Engineer: The target is MT1330, an uncharacterized Mycobacterium tuberculosis protein: MFTRRFAASMVGTTLTAATLGLAALGFAGTASASSTDEAFLAQLQADGITPPSAARAIKDAHAVCDALDEGHSAKAVIKAVAKATGLSAKGAKTFAVDAASAYCPQYVTSS

The starting nanobody is: QGQLVESGGGLVQPGGSLRLSCADAGDGLSGSPAAWYRQAPGKERELVARIGGRGRTDYADFVKGRFTISRDNAKSTLYLQMNSLKPEDTAMYYCARQGISVASGGEATYWGQGTRVTVSA

Predicted starting complex, target first:
């Protein structure tokens, strides 16, 4: 279930110990990742979000920024993240904030 | 937050051109999704053209090819170049921008007061 979920690693935000055990898989894709990508992945790990792969997380983060750039509402984007990732509403918001902070910071706070 | 102020409207003959401008003293037009809308008498306000935060453009089918939306981020100014104007383009033209905040989940649309465009022989 490609891009549509982080579900295996996100047994709810309340089960952080299991997700922390999987976060050690940061070796994938780092050879080609930018410093921005590495910071984003580290922030996801710090927030207890374990993606199925580094590449998937980065792709979904850019999709967040693309949707915001097209004028979609923050609520609509967060809802779409929840559907695509299987994250809770809170987890999906956290993902969207981390993605925007890394790749489109103009959308993190009002301006 | 800035106030959007449109200018450049006026009376023009069919086939003529106008360039609309929209300024935001608060820099809200820089890097945010923005658009031009129009409202003819007795009709609903309709999208004319939009520009995304990163510069992607999109146009309503009825104006594609005749109008060009652009933005100068340094001046926080949005433009609409209108060529080959037709009488059916007669309307109030409004500048709009989105205020989007992922952290709060908030959103708002900010509107200008409009500038009148009249196309008549």
């Amino acid at each position: 279930m490609f891009t549509r979920r982080f579900a295996a690693s996100m047994v709810g935000t309340t089960l952080t110990a299991a997700t922390l055990g999987l976060a050690a898989l940061g070796f994938a894709g780092t050879a080609s990742a930018s410093s921005t990508d590495e910071a984003f992945l580290a922030q996801l790990q710090a927030d207890g979000i374990t993606p199925p792969s580094a590449a998937r997380a980065i792709k979904d983060a850019h999709a967040v920024c693309d949707a915001l750039d097209e004028g979609h509402s923050a609520k609509a984007v967060i809802k779409a993240v929840a559907k695509a990732t299987g994250l809770s509403a809170k987890g999906a918001k956290t993902f969207a904030v981390d993605a925007a902070s890394a790749y489109c910071p103009q959308y993190v706070t009002s301006s | 937050q800035g106030q959007l102020v449109e200018s450049g409207g006026g009376l023009v003959q069919p086939g003529g051109s106008l360039r609309l401008s929209c300024a935001d003293a608060g820099d809200g037009l820089s890097g945010s999704p923005a658009a031009w809308y129009r409202q003819a008498p007795g009709k609903e306000r309709e999208l004319v053209a939009r520009i995304g935060g990163r510069g992607r453009t999109d146009y309503a089918d009825f104006v594609k090819g005749r109008f060009t939306i652009s933005r100068d981020n340094a001046k926080s100014t949005l433009y609409l170049q209108m060529n080959s104007l037709k009488p059916e383009d007669t309307a109030m033209y409004y500048c709009a921008r989105q205020g989007i905040s992922v952290a709060s989940g908030g959103e708002a649309t900010y509107w200008g007061q409009g500038t009148r465009v009249t196309v008549s022989a």

Where do they meet?

Analyst: Mainly at the target's acidic Asp66, Asp69 and Glu70, and a largely hydrophobic surface around its Leu68, Val97, Tyr107 and Val108. Both the structures and each edit's effect on binding are computed, not measured. Numbering runs sequentially along each chain, and edits are always to the binder.

Engineer: What do Ala103Leu and Glu107Asp do in CDR3?

Analyst: The alanine contacts target Lys93 and Val108, the glutamate target Ser73. The pair is predicted to be helpful and is carried forward. Leucine also reaches target Val97, while aspartate stays against Ser73. Extra hydrophobic packing may contribute, though neither edit is isolated.

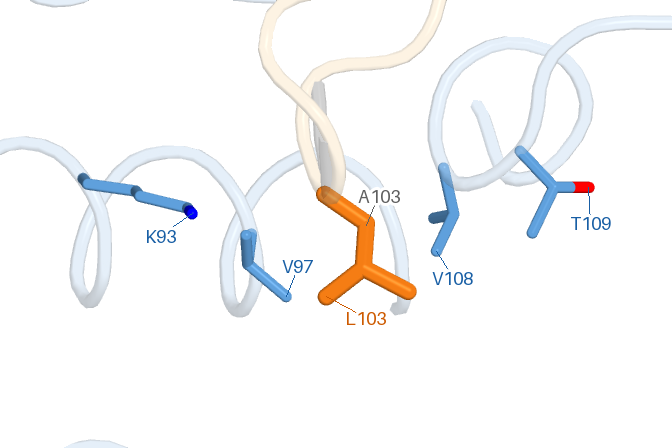
Ala103Leu with target Lys93, Val97 and Val108, showing the old side chain gray, the new orange and the target blue. In every panel, a dashed line is a polar contact in that particular model; the text counts only contacts that most of the models share.

Engineer: And Arg50Lys, Ile100Tyr and Gly105Met?

Analyst: The CDR2 arginine grazes target Glu70. In CDR3, the isoleucine rests against target Ala74 and Tyr107, and the glycine brushes Ala74 and Lys75. This variant is expected to be a much weaker binder. Its placement is uncertain, but the bulkier CDR3 may crowd the interface.

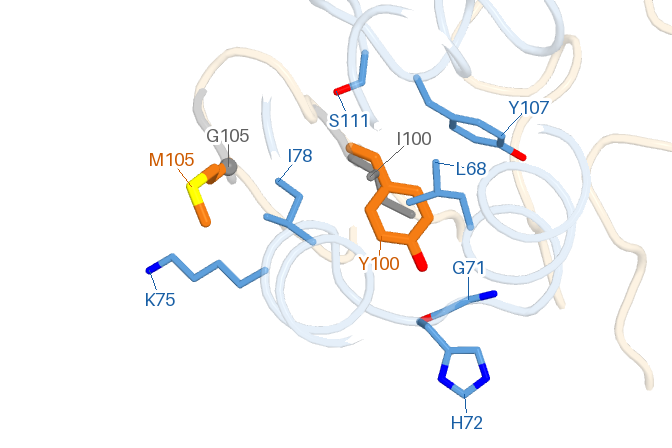
Ile100Tyr and Gly105Met with target Leu68, Lys75 and Tyr107.

Engineer: What about Gly31Leu in CDR1 with Val102Pro in CDR3?

Analyst: Both original backbones hydrogen-bond to target Tyr107, and the valine lies against target Leu68 and Val97. The step is predicted to be harmful. No reliable pose emerges, though proline's missing amide hydrogen could disrupt backbone pairing.

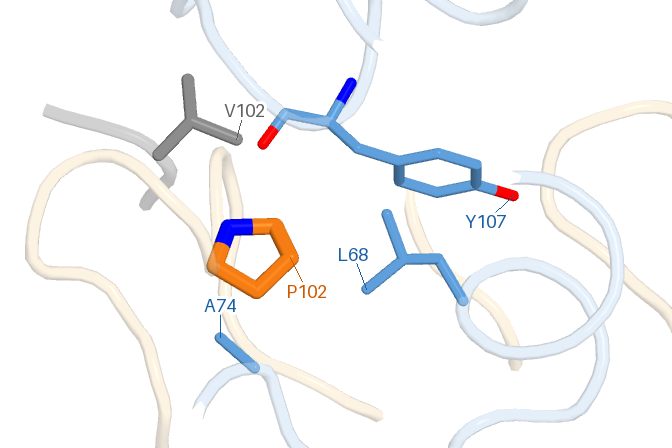
Val102Pro with target Leu68, Ala74 and Tyr107, the old binder overlaid on the new pose.

Engineer: Asp58Asn, Ser101Asn and Gly105Met?

Analyst: The CDR2 aspartate sits near the similarly charged target Glu70. The CDR3 serine hydrogen-bonds to target Val108's backbone and touches Thr109 and Ser110, while the glycine skims target Ala74 and Lys75. The prediction is strongly deleterious, with no dependable contacts to explain it.

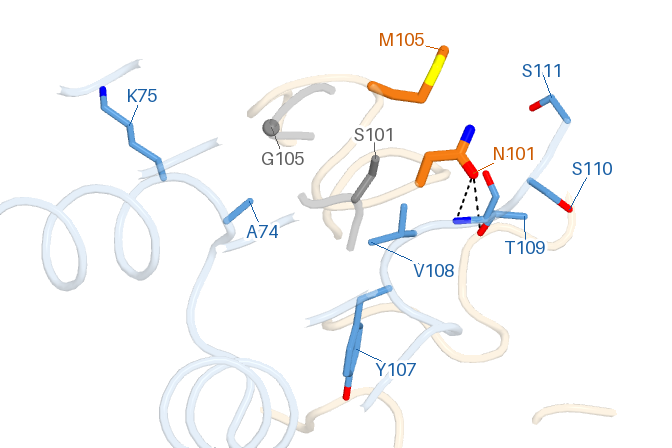
Ser101Asn and Gly105Met with target Ala74, Lys75 and Val108.

Engineer: Suppose Ser101Asn comes with Gly52Thr and Gly105Trp?

Analyst: Binder Gly52, in CDR2, lightly touches target Asp69; the other two start as before. Much weaker binding is expected. The pose is unresolved, but tryptophan may be too large here.

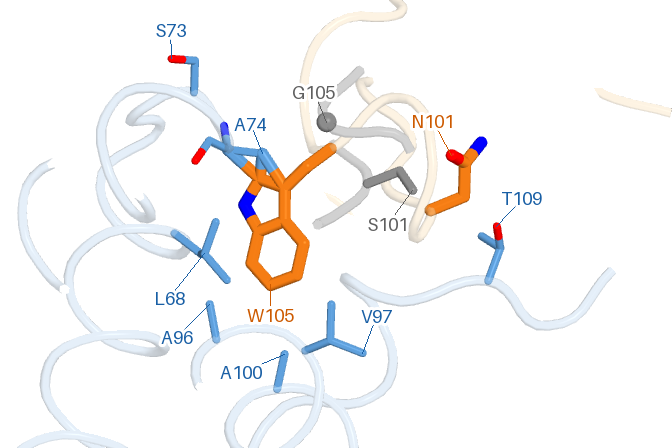
Gly105Trp and Ser101Asn with target Leu68, Ala74 and Thr109.

Engineer: And Asp58Asn, Ser101Asn and Gly105Leu?

Analyst: The original residues again neighbor target Glu70, Val108 and Ala74, respectively. This is predicted to be very harmful, without a trustworthy pose. Replacing binder Gly105 is a recurring suspect.

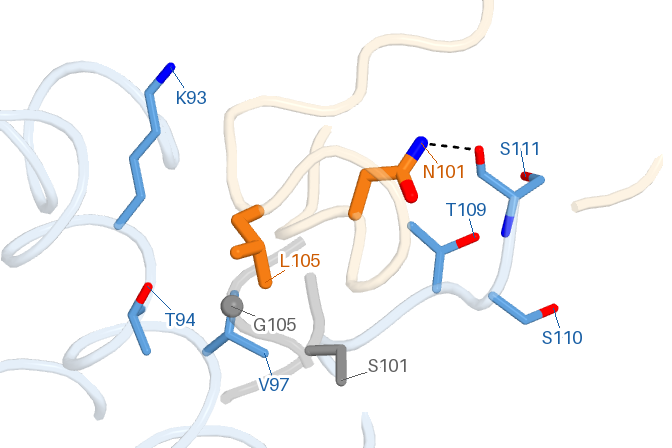
Ser101Asn and Gly105Leu with target Lys93, Val97 and Thr109, the old binder overlaid on the new pose.

Engineer: What does Gly105Gln do alone?

Analyst: The glycine only skims target Ala74 and Lys75, yet the edit is predicted to be highly deleterious. The binder cannot be placed reliably. All its tested replacements fare badly, suggesting that the loop needs glycine's small size or backbone freedom.

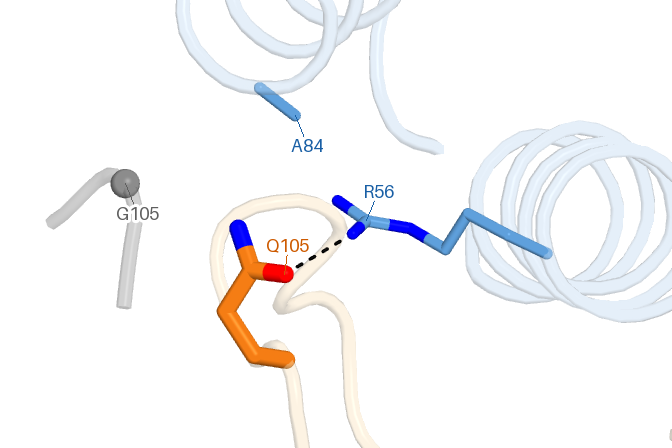
Gly105Gln with target Arg56 and Ala84, the old binder overlaid on the new pose.

Engineer: How about Ser101Asn with Leu103Glu?

Analyst: The serine lies along target Val108 to Ser110, and the leucine contacts target Lys93, Val97 and Val108. The pair is predicted to be neutral and is not kept. Asparagine leans on Val108 and hydrogen-bonds to Thr109's backbone; glutamate retains only the backbone bond to Lys93. Gains elsewhere, including a salt bridge from binder Arg56 to target Asp66, may offset the lost packing.

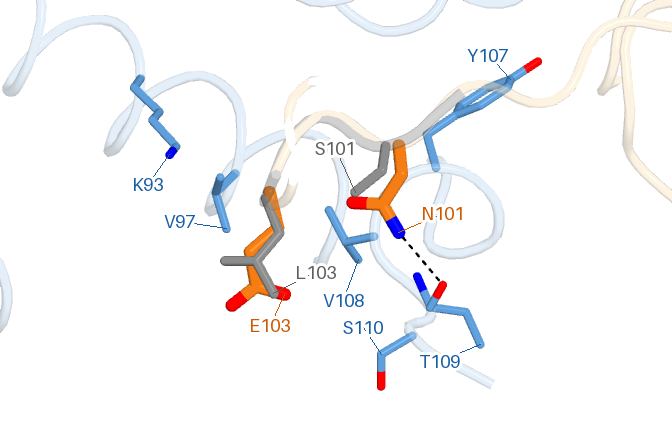
Ser101Asn and Leu103Glu with target Lys93, Val108 and Thr109.

Engineer: Arg54His, Asp58His and Ile100Leu?

Analyst: The CDR2 arginine forms salt bridges with target Asp66 and Asp69. The aspartate is near target Glu70, the isoleucine against Ala74 and Tyr107. A far weaker binder is expected. The pose is uncertain, but mostly uncharged histidine would probably sacrifice those bridges.

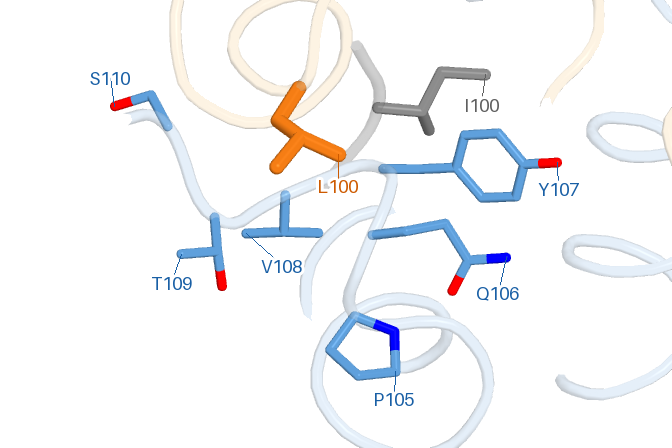
Ile100Leu with target Gln106, Tyr107 and Val108, the old binder overlaid on the new pose.

Engineer: What happens with Ser32Val in CDR1?

Analyst: The serine has only glancing contact with target Tyr107. The edit is predicted to be very harmful, and without a credible pose the cause is unclear.

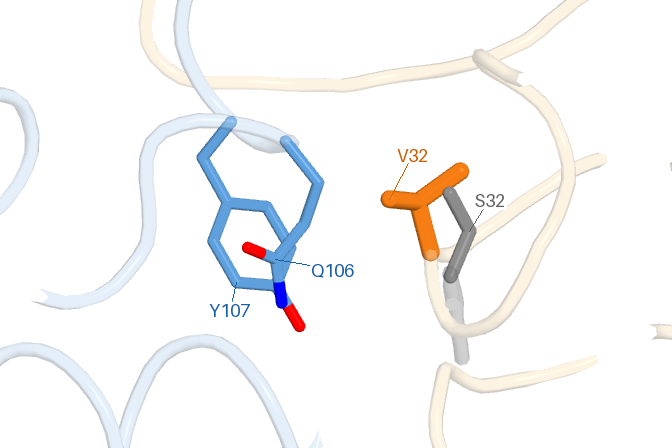
Ser32Val with target Gln106 and Tyr107.

Engineer: And Ser32Val, Gly52Thr and Ser101Asn together?

Analyst: The original residues respectively graze target Tyr107, brush Asp69 and hydrogen-bond to Val108. The combination is predicted to be strongly beneficial and becomes the best design so far. Valine settles against target Gln106 and Tyr107, threonine skims Asp69 and Glu70, and asparagine meets Val108 and Thr109's backbone. Since valine alone fares badly, its effect apparently depends on the accompanying edits.

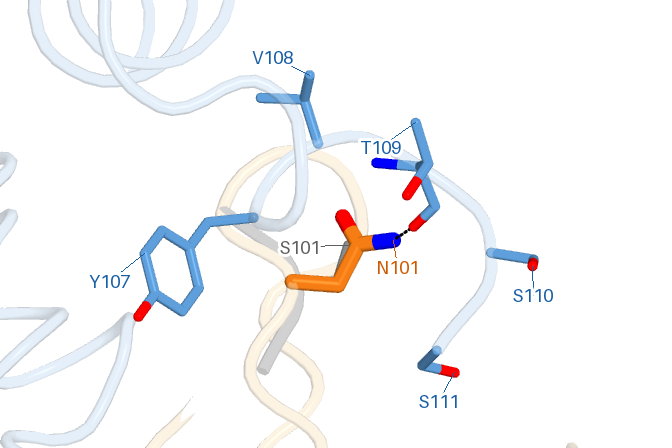
Ser101Asn with target Val108, Thr109 and Ser110.

Engineer: From there, what about Ala34Val and Thr52Gly?

Analyst: The CDR1 alanine has no persistent target contact, and the threonine just reaches target Asp69 and Glu70. Binding is expected to be much weaker. Valine finds no steady contact either, glycine brushes Asp69, and binder Leu103 loses target Val97. Either edit might disturb how the loops are supported.

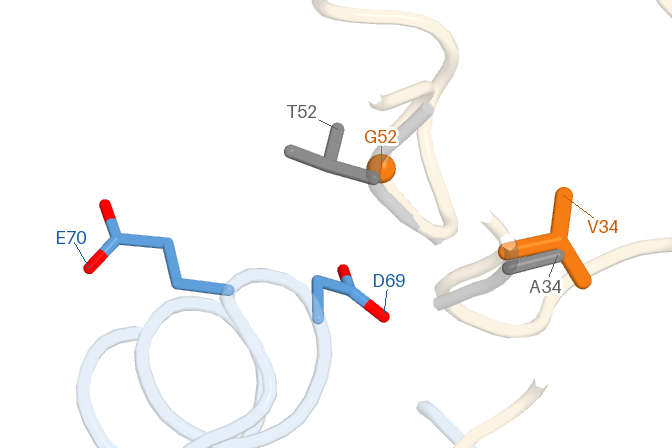
Thr52Gly and Ala34Val with target Asp69 and Glu70.

Engineer: Val102Gln?

Analyst: The valine nestles among target Leu68, Ala74 and Val97, pairing backbones with Tyr107. Glutamine is predicted to be severely deleterious. Its placement is unreliable, but a longer, polar side chain probably suits this hydrophobic patch poorly.

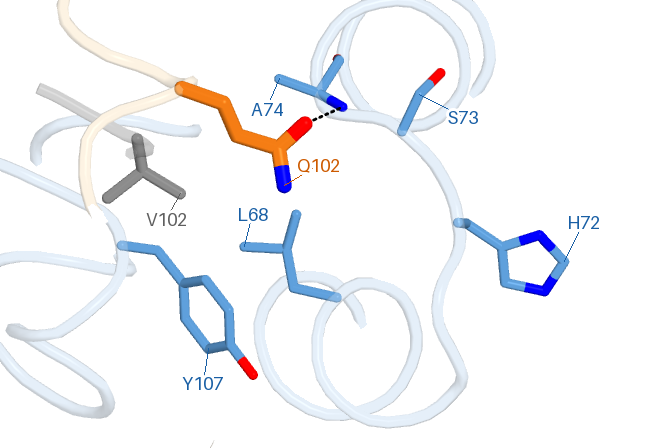
Val102Gln with target Leu68, Ala74 and Tyr107, the old binder overlaid on the new pose.

Engineer: What about Ile100Leu by itself?

Analyst: The isoleucine touches target Gly71, Ala74 and Tyr107. The swap is predicted to be harmless but no improvement, so isoleucine stays. Leucine keeps Gly71 and Tyr107, trades Ala74 for target Leu68, His72 and Ser73, and hydrogen-bonds through its backbone to Ser110. Similar size and hydrophobicity seem sufficient.

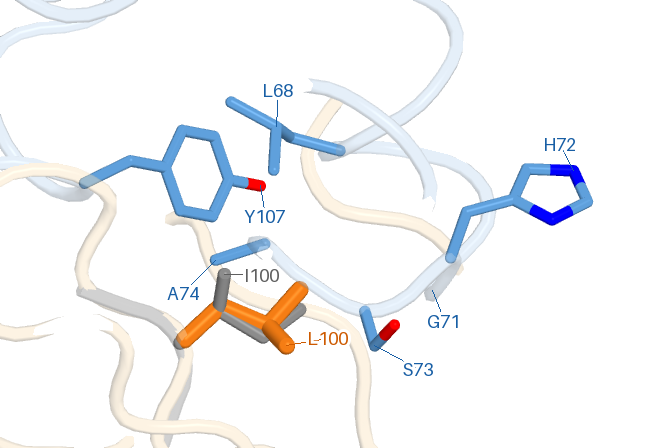
Ile100Leu with target Leu68, Gly71 and Tyr107.

Engineer: Gly31Arg with Tyr110Asn?

Analyst: The glycine's backbone hydrogen-bonds to target Gln106 and Tyr107, and the CDR3 tyrosine grazes target Ser111. This is expected to be a weaker binder. Arginine keeps those bonds and adds contact with Gln106, but asparagine has no steady partner and binder Leu103 leaves target Val97. The losses may outweigh the gains.

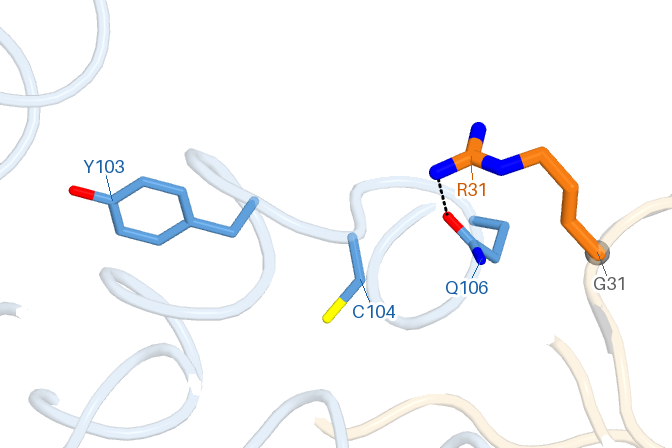
Gly31Arg with target Tyr103, Cys104 and Gln106.

Engineer: And Leu103Gln?

Analyst: The leucine rests on target Val97, its backbone bonded to target Lys93. The step is predicted to be very harmful and gives no convincing pose. Lost hydrophobic packing cannot be the whole explanation, since glutamate is tolerated here alongside Ser101Asn in an earlier design.

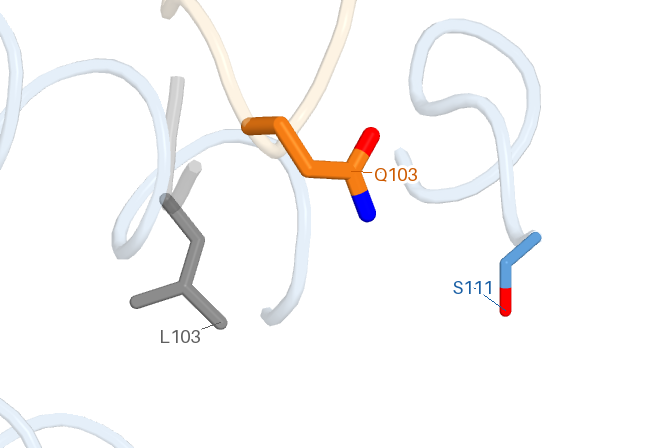
Leu103Gln with target Ser111, the old binder overlaid on the new pose.

Engineer: What do Pro33Asn and Leu103Glu do?

Analyst: The CDR1 proline sits against target Asp69, Gly71 and Tyr107, and the leucine contacts target Lys93 and Val97. Together they are predicted to be strongly deleterious. The binder shifts: asparagine bonds to target Leu68's backbone, glutamate meets target Ser110, and binder Ile100 loses target Gly71 and Tyr107. Proline's rigid ring may help seat the loops, though the edits are not separated.

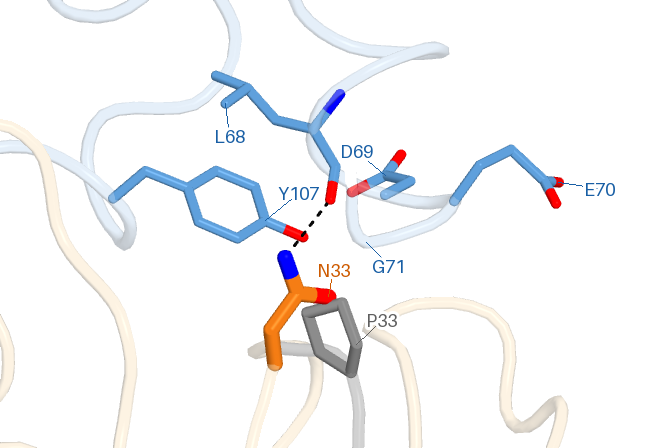
Pro33Asn with target Leu68, Asp69, Gly71 and Tyr107.

Engineer: How does Gly106Val fare in CDR3?

Analyst: This glycine brushes target Ala74. Valine is expected to give a stronger binder and is kept. It only grazes target Ala74 and Ser111, but binder Leu103 regains target Val108 and binder Asp107 hydrogen-bonds to target Lys75's backbone. Its branched side chain may steady the loop.

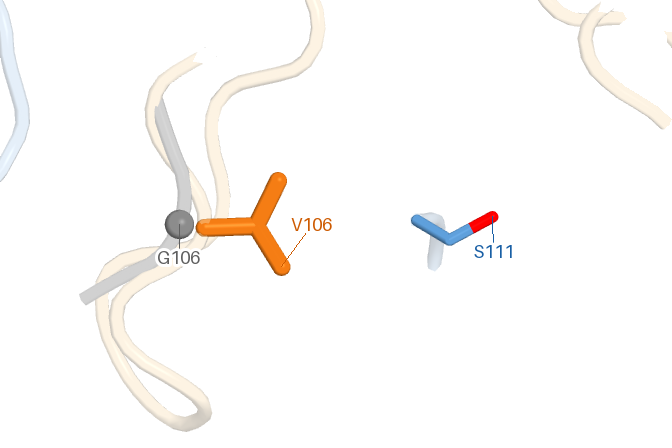
Gly106Val with target Ser111.

Engineer: Which design is best overall?

Analyst: The one carrying Ser32Val, Gly52Thr, Ser101Asn, Ala103Leu, Gly106Val and Glu107Asp. Its interface is confidently modelled, and it is predicted to bind much more strongly than the start.

Its sequence is: QGQLVESGGGLVQPGGSLRLSCADAGDGLSGVPAAWYRQAPGKERELVARITGRGRTDYADFVKGRFTISRDNAKSTLYLQMNSLKPEDTAMYYCARQGINVLSGVDATYWGQGTRVTVSA

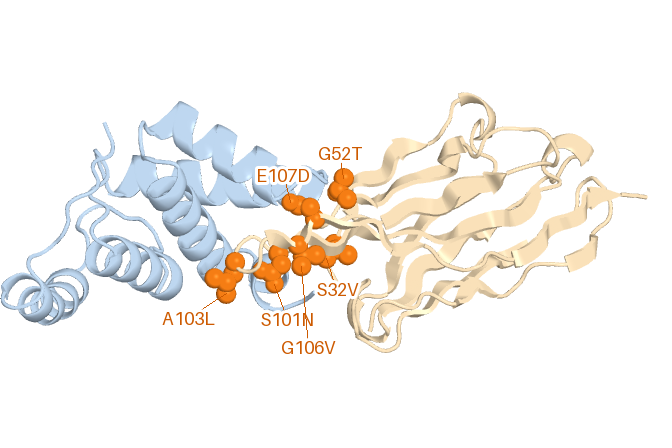
The whole final complex, with the target pale blue, the binder pale orange and side chains that differ from the start as orange spheres.

Engineer: What does this target want from a binder?

Analyst: The predictions favor positive charge in CDR2, where binder Arg50, Arg54 and Arg56 meet the target's acidic Asp66, Asp69 and Glu70. They also favor aliphatic side chains in CDR3: isoleucine or leucine at 100 against target Tyr107, valine at 102 against target Leu68 and Val97, and leucine at 103 against target Val97 and Val108. Backbone hydrogen bonds to target Lys93 and Tyr107 accompany that packing.

Around these, they favor binder Pro33, Gly105 and Val106, with Val32, Thr52 and Asn101 taken as a set. They argue against replacing Gly105, putting glutamine at 102 or 103, or introducing Val32 alone.